Nanobody design against an archaeal Brix domain protein

A loop threonine marks the binding site on this target, a Brix domain-containing protein from a Candidatus Hydrothermarchaeota archaeon. It shares the site with basic arginines and lysines, several acidic residues, and a nonpolar patch of isoleucine and methionine. The binder is a nanobody (VHH). All structures and outcomes here are computed by a structural model and have not been verified by measurement.

Target sequence: MIVTTSRKPSQRTRSFCKRFARYIGAEYITRGKLSMKEILDMNSRIIYVTEFKGNPGRITIFDKGKEVLKINIKGVSLEYDKRKGYNRNRR

Starting nanobody: QVQLQESGGGLVQPGGSLRLSCAASGSTLSENTVGWYRQAPGKQREPVAISSSGGKPYYAEPVKGRFTISRDNAQNKVYLQMNSLKPEDTAVYYCWLTDDDDDDTSWGQGTQVTVSS

Predicted structure:
Amino acid sequence: MIVTTSRKPSQRTRSFCKRFARYIGAEYITRGKLSMKEILDMNSRIIYVTEFKGNPGRITIFDKGKEVLKINIKGVSLEYDKRKGYNRNRR
Amino acid sequence: QVQLQESGGGLVQPGGSLRLSCAASGSTLSENTVGWYRQAPGKQREPVAISSSGGKPYYAEPVKGRFTISRDNAQNKVYLQMNSLKPEDTAVYYCWLTDDDDDDTSWGQGTQVTVSS
């Protein structure tokens, strides 16, 4: 199982992906100039992390070249916090 | 500046074997991701093999079980052992190195592999 990123990820995103890969027993592969097609051809299961404003924002899981799951990392607590008028914590 | 030089290509009959070498200078292999891709005339390049910075290999489906990527970190070289070669393996083979800290990628000028009866 491979964890990789969008191209030219921030250091925060690289650090997150390296830690996440270690935690789940997967391997982090540096994206470099590899295309998504090329990465999808290298392993049956790919965990693809994309950014939002320089942070990890979305995790997309591919199995056998097909997207099977998409997870947004932003928590629902942002909307709850806005309702109270104070925005302190992010997940 | 990182420089990569491939060698070991040539003409071989179907079922034969070749071992490609890639010598790196200007950076160390032990801290970086390295790999091989190939490109036949008129076709898009395709990945062949990746070795993670931790040394774990990954292979494209057409070459699994036939090709083996390996490293010699002491000599700063990466290898591709190619067995059971087929005509569809005919291509220019390029090694590449990506710096795991800034994603900067370097590649060599390539070595021709021709598999023909």
């Amino acid at each position: 199982m491979i964890v990789t990123t969008s191209r030219k990820p921030s250091q925060r995103t690289r650090s997150f992906c390296k830690r996440f890969a270690r935690y789940i027993g997967a391997e982090y592969i540096t994206r470099g100039k590899l295309s998504m097609k090329e990465i999808l051809d290298m392993n049956s299961r790919i965990i693809y992390v994309t950014e939002f404003k320089g942070n990890p924002g979305r995790i997309t899981i591919f199995d056998k070249g097909k997207e099977v799951l998409k997870i947004n990392i932003k928590g629902v607590s942002l909307e709850y916090d806005k309702r109270k008028g104070y925005n302190r914590n992010r997940r | 500046q990182v420089q990569l030089q491939e060698s070991g290509g040539g003409l071989v009959q179907p079922g034969g074997s070749l071992r490609l070498s890639c010598a790196a200078s200007g950076s160390t292999l032990s801290e970086n991701t390295v790999g091989w891709y190939r490109q036949a005339p008129g076709k898009q390049r395709e990945p062949v093999a990746i070795s993670s910075s931790g040394g774990k290999p990954y292979y494209a489906e057409p070459v699994k079980g036939r090709f083996t990527i390996s490293r010699d970190n002491a000599q700063n070289k990466v290898y591709l052992q190619m067995n059971s070669l087929k005509p569809e393996d005919t291509a220019v083979y390029y090694c590449w190195l990506t710096d795991d800290d800034d994603d900067d990628t370097s590649w060599g000028q390539g070595t021709q592999v021709t598999v023909s009866s």

Numbering is sequential along each chain and follows no antibody scheme. At the start, the nanobody's CDR2 lies against target I2, E27, I29, M42 and N43, while its aspartate-rich CDR3 meets target P9, R14, T30, K33 and L34. The framework reaches target K33, E38 and M42. Each mutant is made from the working design, the best nanobody so far, and is compared with it.

1. T105I replaces a CDR3 threonine that rests against target K33. Predicted binding is greatly reduced, and the change is dropped. The model cannot place this mutant reliably, so there are no new contacts to interpret. A small polar side chain may suit the surroundings of the lysine better than a larger hydrocarbon.

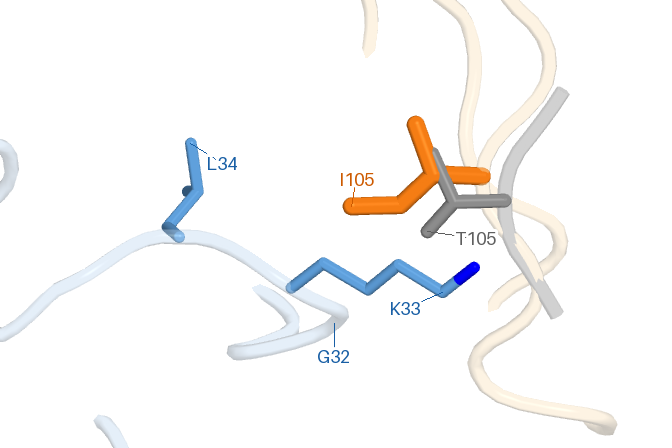
T105I near target G32, K33 and L34, with the old side chain gray, the new one orange and target residues blue. The close-ups each come from a single predicted structure, whose polar contacts are dashed; the text goes by what most predictions agree on, which may be fewer bonds.

2. Y59I changes a CDR2 tyrosine that only grazes target D41 and M42. By the model, the mutant is far less likely to bind, so Y59 stays. No dependable complex emerges. Such marginal contacts do not explain the loss, though the ring may help support the nanobody's own structure.

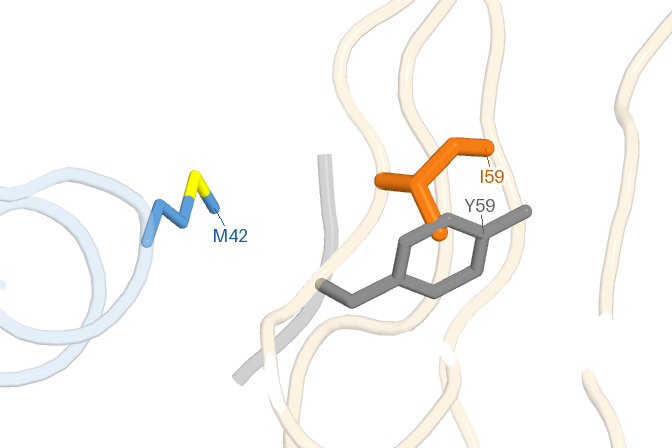
Y59I beside target M42.

3. T33D puts an acid in CDR1, where the threonine makes only faint contact with target T30. Predicted binding is improved, and this mutant becomes the working design. D33 lies against target I29 and hydrogen-bonds to the T30 backbone. Elsewhere, binder D100 gains a salt bridge to target K18, while binder I50, D101 and D103 lose contacts with target I29, R14 and P9, respectively. The short carboxylate probably makes a good acceptor for the target's loop backbone.

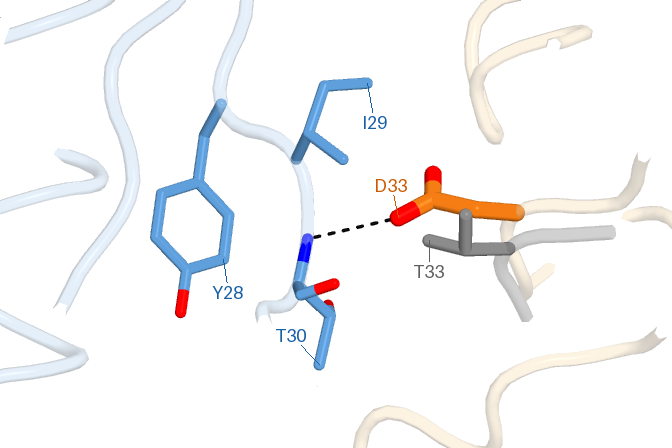
T33D with target Y28, I29 and T30.

4. Y58F removes the hydroxyl from a CDR2 ring that touches target I2, E27, M42 and N43. The mutant is expected to be a much stronger binder, and F58 joins D33 in the working design. The ring still meets target I2, E27 and N43 and gains no partner, so contacts alone do not account for the improvement. Plausibly the hydroxyl is costly to strip of water against this partly nonpolar surface.

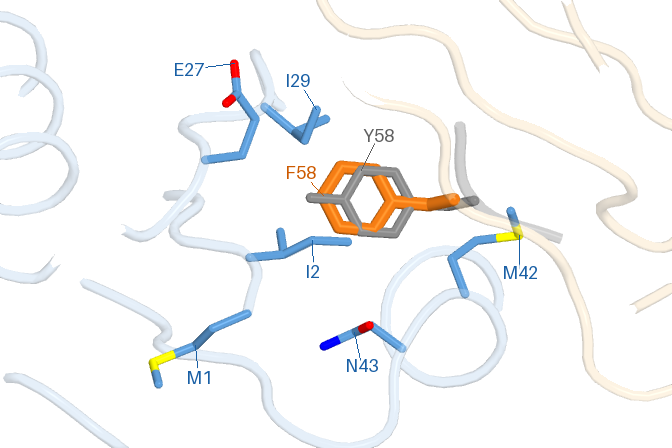
Y58F among target M1, I2, E27, I29, M42 and N43.

5. D33N+Y59H+D100A alters all three CDRs. Binder D33 holds target I29 and the T30 backbone, and Y59 brushes target D41 and M42. Binder D100 forms salt bridges with target R14 and K18, a hydrogen bond to T30 and a backbone hydrogen bond to R14. Predicted binding falls sharply, and none of the changes is kept. N33 retains only the I29 contact, H59 grazes M42, and A100 keeps only its backbone bond. Binder D103 shifts partners, and D104 loses its salt bridge to target K33. Removing negative charge near basic residues may contribute, but no single change can be blamed.

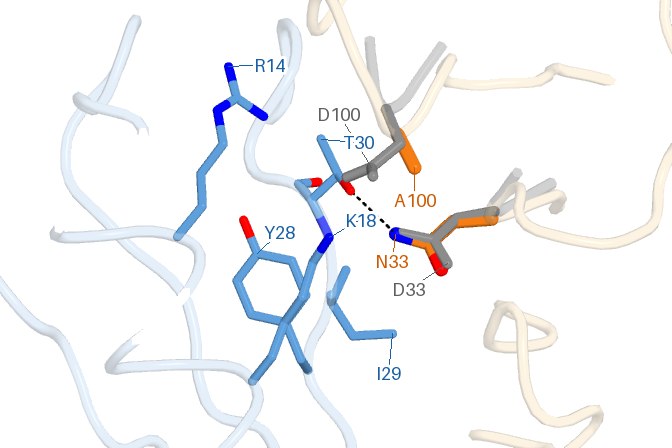
D33N and D100A with target R14, K18, Y28, I29 and T30.

6. I50L moves the branch point of a CDR2 side chain that sits against target M42. Predicted binding is essentially unchanged, and the working design keeps I50. L50 leans on target I29 instead, suggesting that one nonpolar contact can stand in for the other.

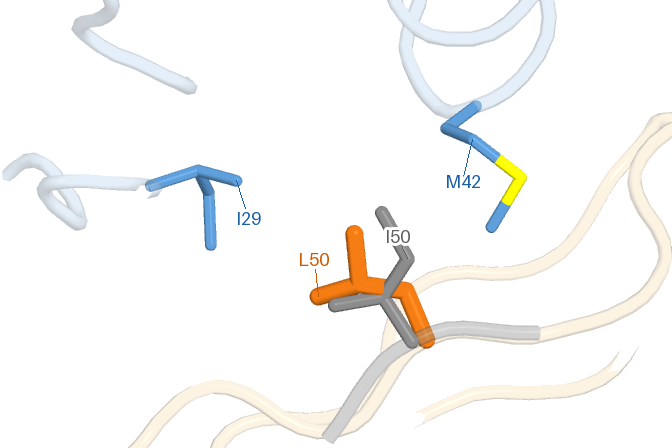
I50L with target I29 and M42.

7. S52N enlarges a CDR2 serine that touches and hydrogen-bonds to target E27. A much weaker binder is expected, so the serine stays. N52 still bonds to E27 and adds a bond to the target Y28 backbone, but binder D33 loses target I29 and binder D100 loses its salt bridge to R14. Making room for the amide seems to disturb the other loops.

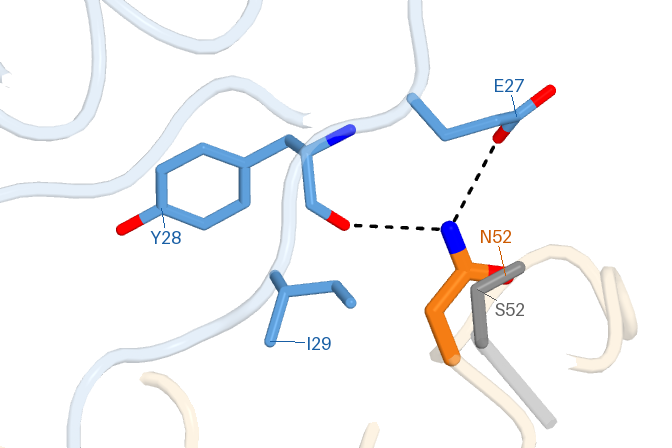
S52N beside target E27, Y28 and I29.

8. W96Y+D100P+D101E changes CDR3, where W96 covers target L34, D100 engages target R14, K18 and T30, and D101 just reaches R14. The model makes this mutant far less likely to bind, and it is set aside. Its position on the target is uncertain. Proline may distort the loop, or the smaller ring may cover L34 poorly, but these effects cannot be separated.

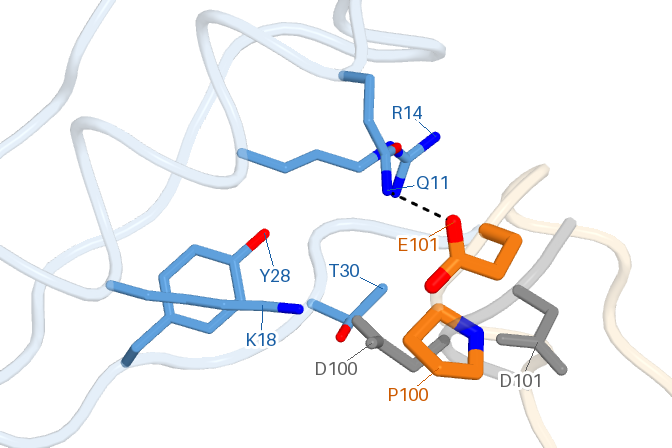
D100P and D101E with target Q11, R14, K18, Y28 and T30.

9. D33G removes the side chain that meets target I29 and bonds to the T30 backbone. Predicted binding is much reduced, and D33 is retained. Glycine makes no lasting contact, and the salt bridges from binder D100 to target R14 and from binder D104 to target K33 disappear. D33 may therefore help position CDR3 as well.

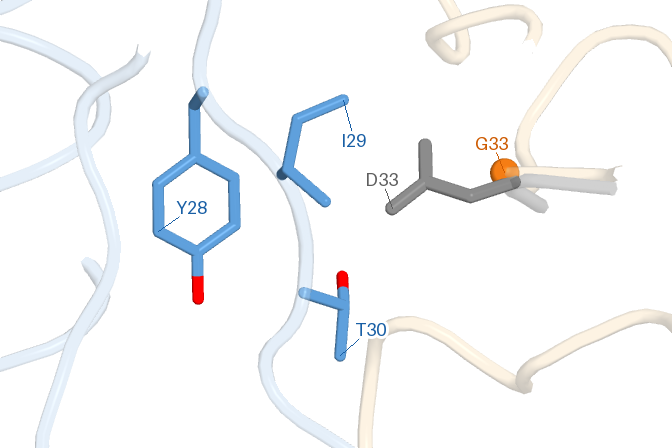
D33G with target Y28, I29 and T30.

10. D100Y puts an aromatic ring in place of the acid that engages target R14, K18 and T30. The mutant is expected to bind far more weakly and is not kept. Y100 keeps the backbone bond to R14 and both touches and hydrogen-bonds to K18, but forms no salt bridge. Binder D103 also lets go of the target backbone at K8 and G32, so the bulky ring probably displaces part of the loop.

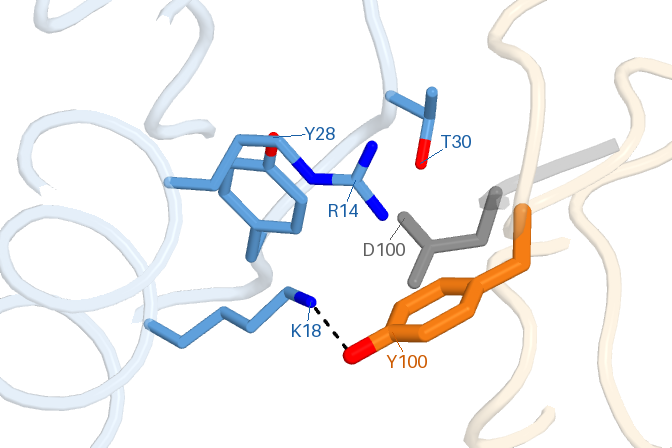
D100Y among target R14, K18, Y28 and T30.

11. D103P replaces a CDR3 aspartate that hydrogen-bonds to the target backbone at K8 and G32. Binding becomes far less likely in the model, and D103 stays. No reliable arrangement is found. Proline lacks the carboxylate and restricts the backbone, either of which could unseat the loop.

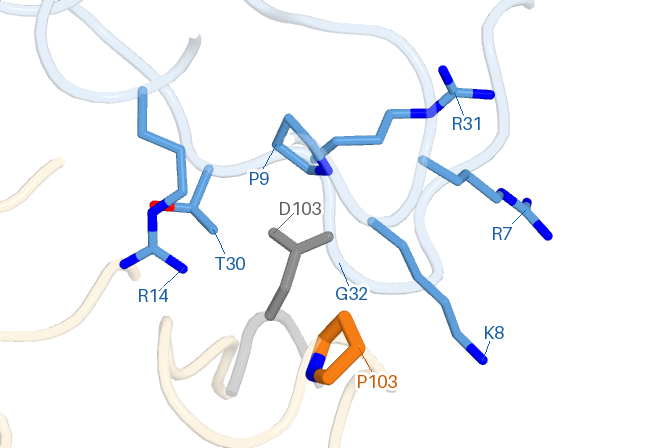
D103P laid onto the earlier design's pose, with target R7, K8, P9, R14, T30, R31 and G32.

12. D33E lengthens the acid that contacts target I29 and the T30 backbone. Predicted binding drops steeply, leaving the working design as it is. The model settles on no clear complex. Since the charge is the same, the extra methylene probably carries the carboxylate past its backbone partner.

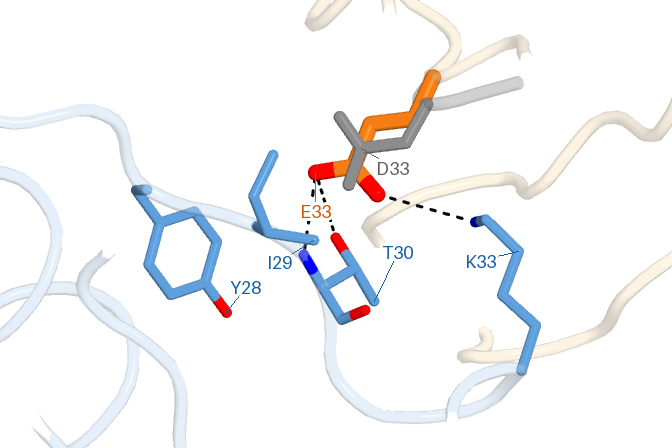
D33E with target Y28, I29, T30 and K33.

13. D104A removes a CDR3 carboxylate paired with target K33. The mutant is expected to be a weaker binder, so D104 remains. A104 has no stable partner, and binder D103 and T105 lose their bonds to the target backbone at G32 and K33. New contacts with target Y28 and I29 apparently do not make up for loosening this stretch of CDR3.

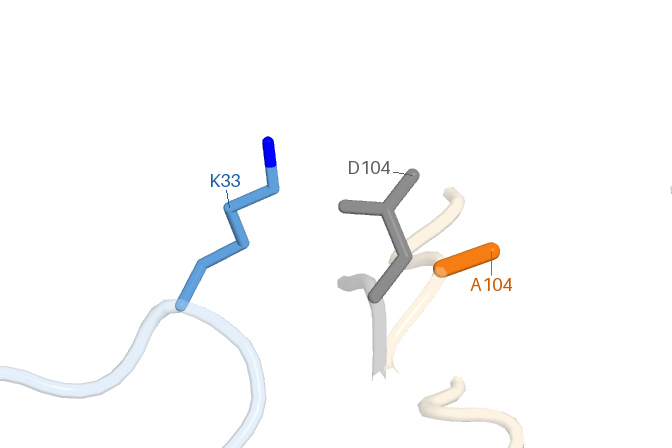
D104A beside target K33.

14. F58W enlarges the ring that lies against target I2, E27 and N43. Predicted binding is heavily reduced, and F58 is kept. The mutant cannot be placed with confidence. Taken with the tyrosine result, this suggests a snug space that suits a plain phenyl ring better than a larger one bearing a polar group.

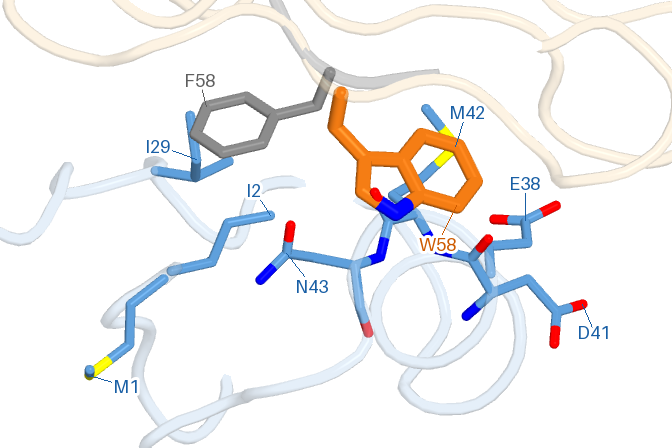
F58W laid onto the earlier design's pose, with target M1, I2, I29, E38, D41, M42 and N43.

15. D33I puts a branched hydrocarbon where aspartate meets target I29 and the T30 backbone. By the model, this mutant is much less likely to bind, and it is discarded. It has no well-defined placement. The isoleucine side chain cannot hydrogen-bond to the target backbone, which probably outweighs any nonpolar contact it could offer.

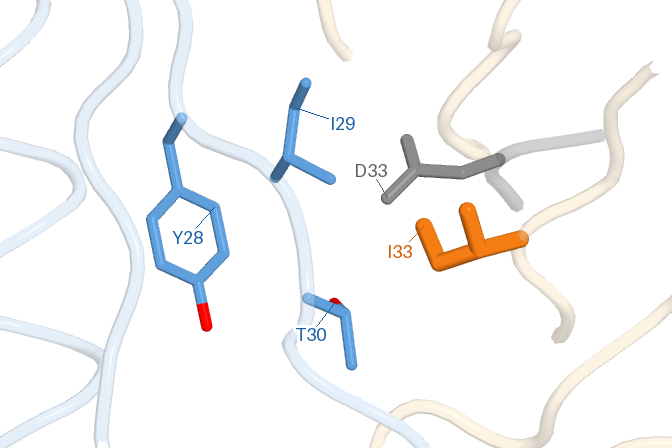
D33I with target Y28, I29 and T30.

16. D33T+K56V+D100T restores the original threonine opposite target I29 and T30, shortens a CDR2 lysine lying along target E27, and replaces the acid facing target R14, K18 and T30. A far weaker binder is predicted, and nothing is carried forward. T33 keeps the contacts that aspartate makes, whereas V56 and T100 only skim their former partners. The loss could reflect those weakened contacts, the missing charge at binder position 33, or both.

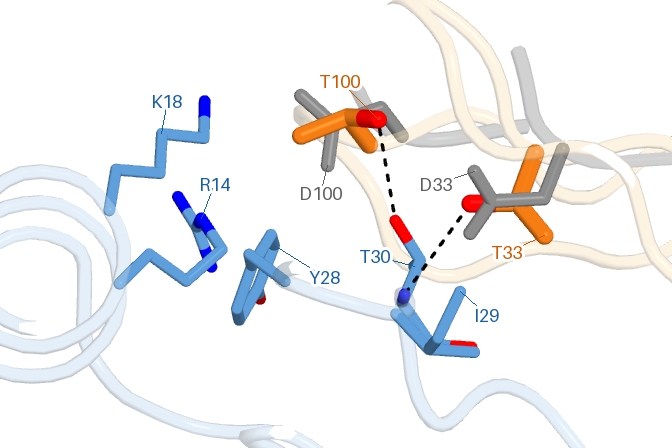
D33T and D100T with target R14, K18, Y28, I29 and T30.

17. V34A+G54S+D102T makes a change in each CDR. Binder V34 and D102 have no consistent target contact, and G54 lightly touches target E27. The mutant is more likely to bind, by the model, and all three changes enter the working design. S54 now hydrogen-bonds to E27, while A34 and T102 remain without steady partners. The new bond is a plausible cause, although the other changes could act through loop shape or charge.

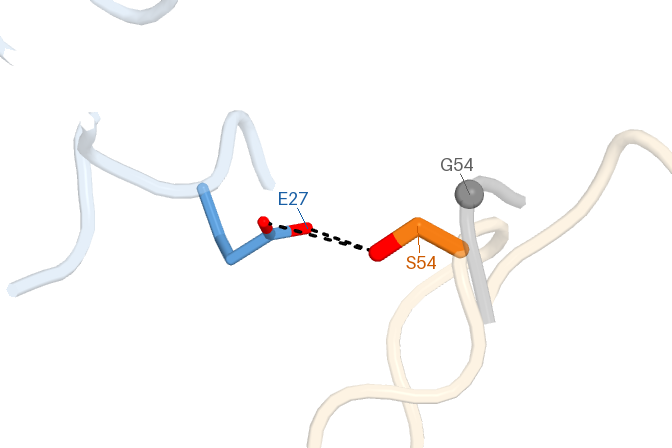
G54S beside target E27.

18. L29I+S53A+D100T changes binder L29 in CDR1 and S53 in CDR2, neither in regular contact with the target, along with the acid that engages target R14, K18 and T30. Predicted binding is about the same, so the working design stands. Binder I29 and A53 gain no partners, and T100 makes a backbone hydrogen bond to target K18. Binder D104 and T105 lose their polar links to target K33, while binder D33 adds a bond to target T30, and I50 and F58 reach target I29. These gains may offset the losses, and the salt bridges appear dispensable in this combination.

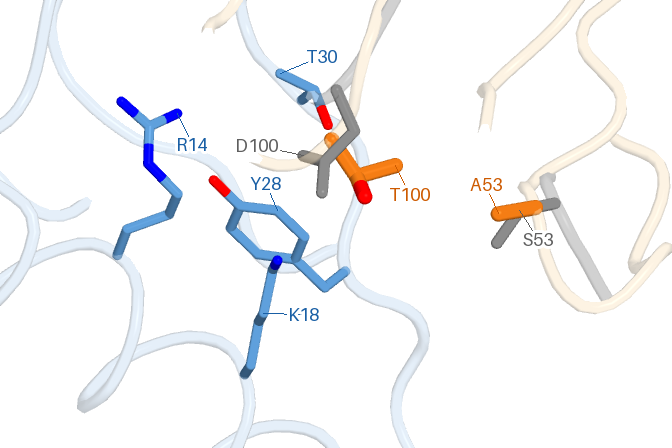
S53A and D100T with target R14, K18, Y28 and T30.

The best design overall is mutant 17, which carries T33D+V34A+G54S+Y58F+D102T. It is expected to be a much stronger binder than the starting nanobody, and its interface is modelled with confidence.

Final nanobody: QVQLQESGGGLVQPGGSLRLSCAASGSTLSENDAGWYRQAPGKQREPVAISSSSGKPFYAEPVKGRFTISRDNAQNKVYLQMNSLKPEDTAVYYCWLTDDDTDDTSWGQGTQVTVSS

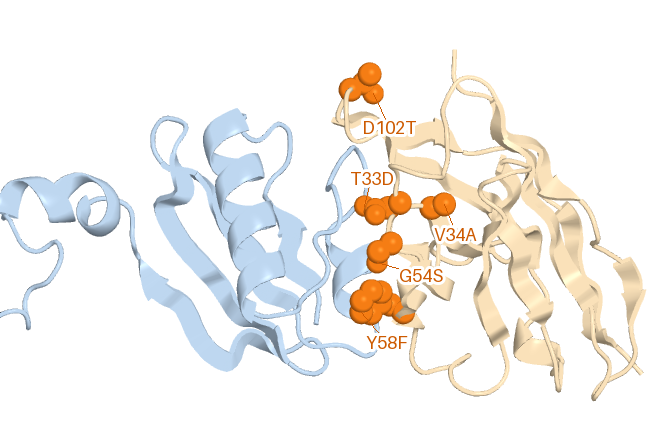
The whole final complex, with the target pale blue, the binder pale orange and side chains that differ from the start as orange spheres.

The predictions favor a close fit at binder positions 33 and 58. Opposite target I29 and the T30 backbone, position 33 does best with aspartate: threonine is less favorable, and glycine, glutamate and isoleucine are far worse. Against target I2, E27 and M42, position 58 does much better with phenylalanine than with tyrosine or tryptophan. Nearby, binder position 50 accepts isoleucine or leucine. Around target E27, the favored design has small hydroxyl side chains at 52 and 54, with K56 alongside, though the benefit of S54 is not tested alone.

On the basic side of the site, the predictions favor an acidic CDR3, with binder D100 facing target R14 and K18, D103 on the backbone of target G32, and D104 and T105 at target K33. Binder W96 and T98 cover target L34 and T30. Threonine at 100 is tolerated in one combination, but no replacement tried improves on aspartate. The model argues against added bulk at 52 and 100, proline at 103, alanine at 104, and isoleucine at 105 or 59, even though Y59 hardly reaches the target.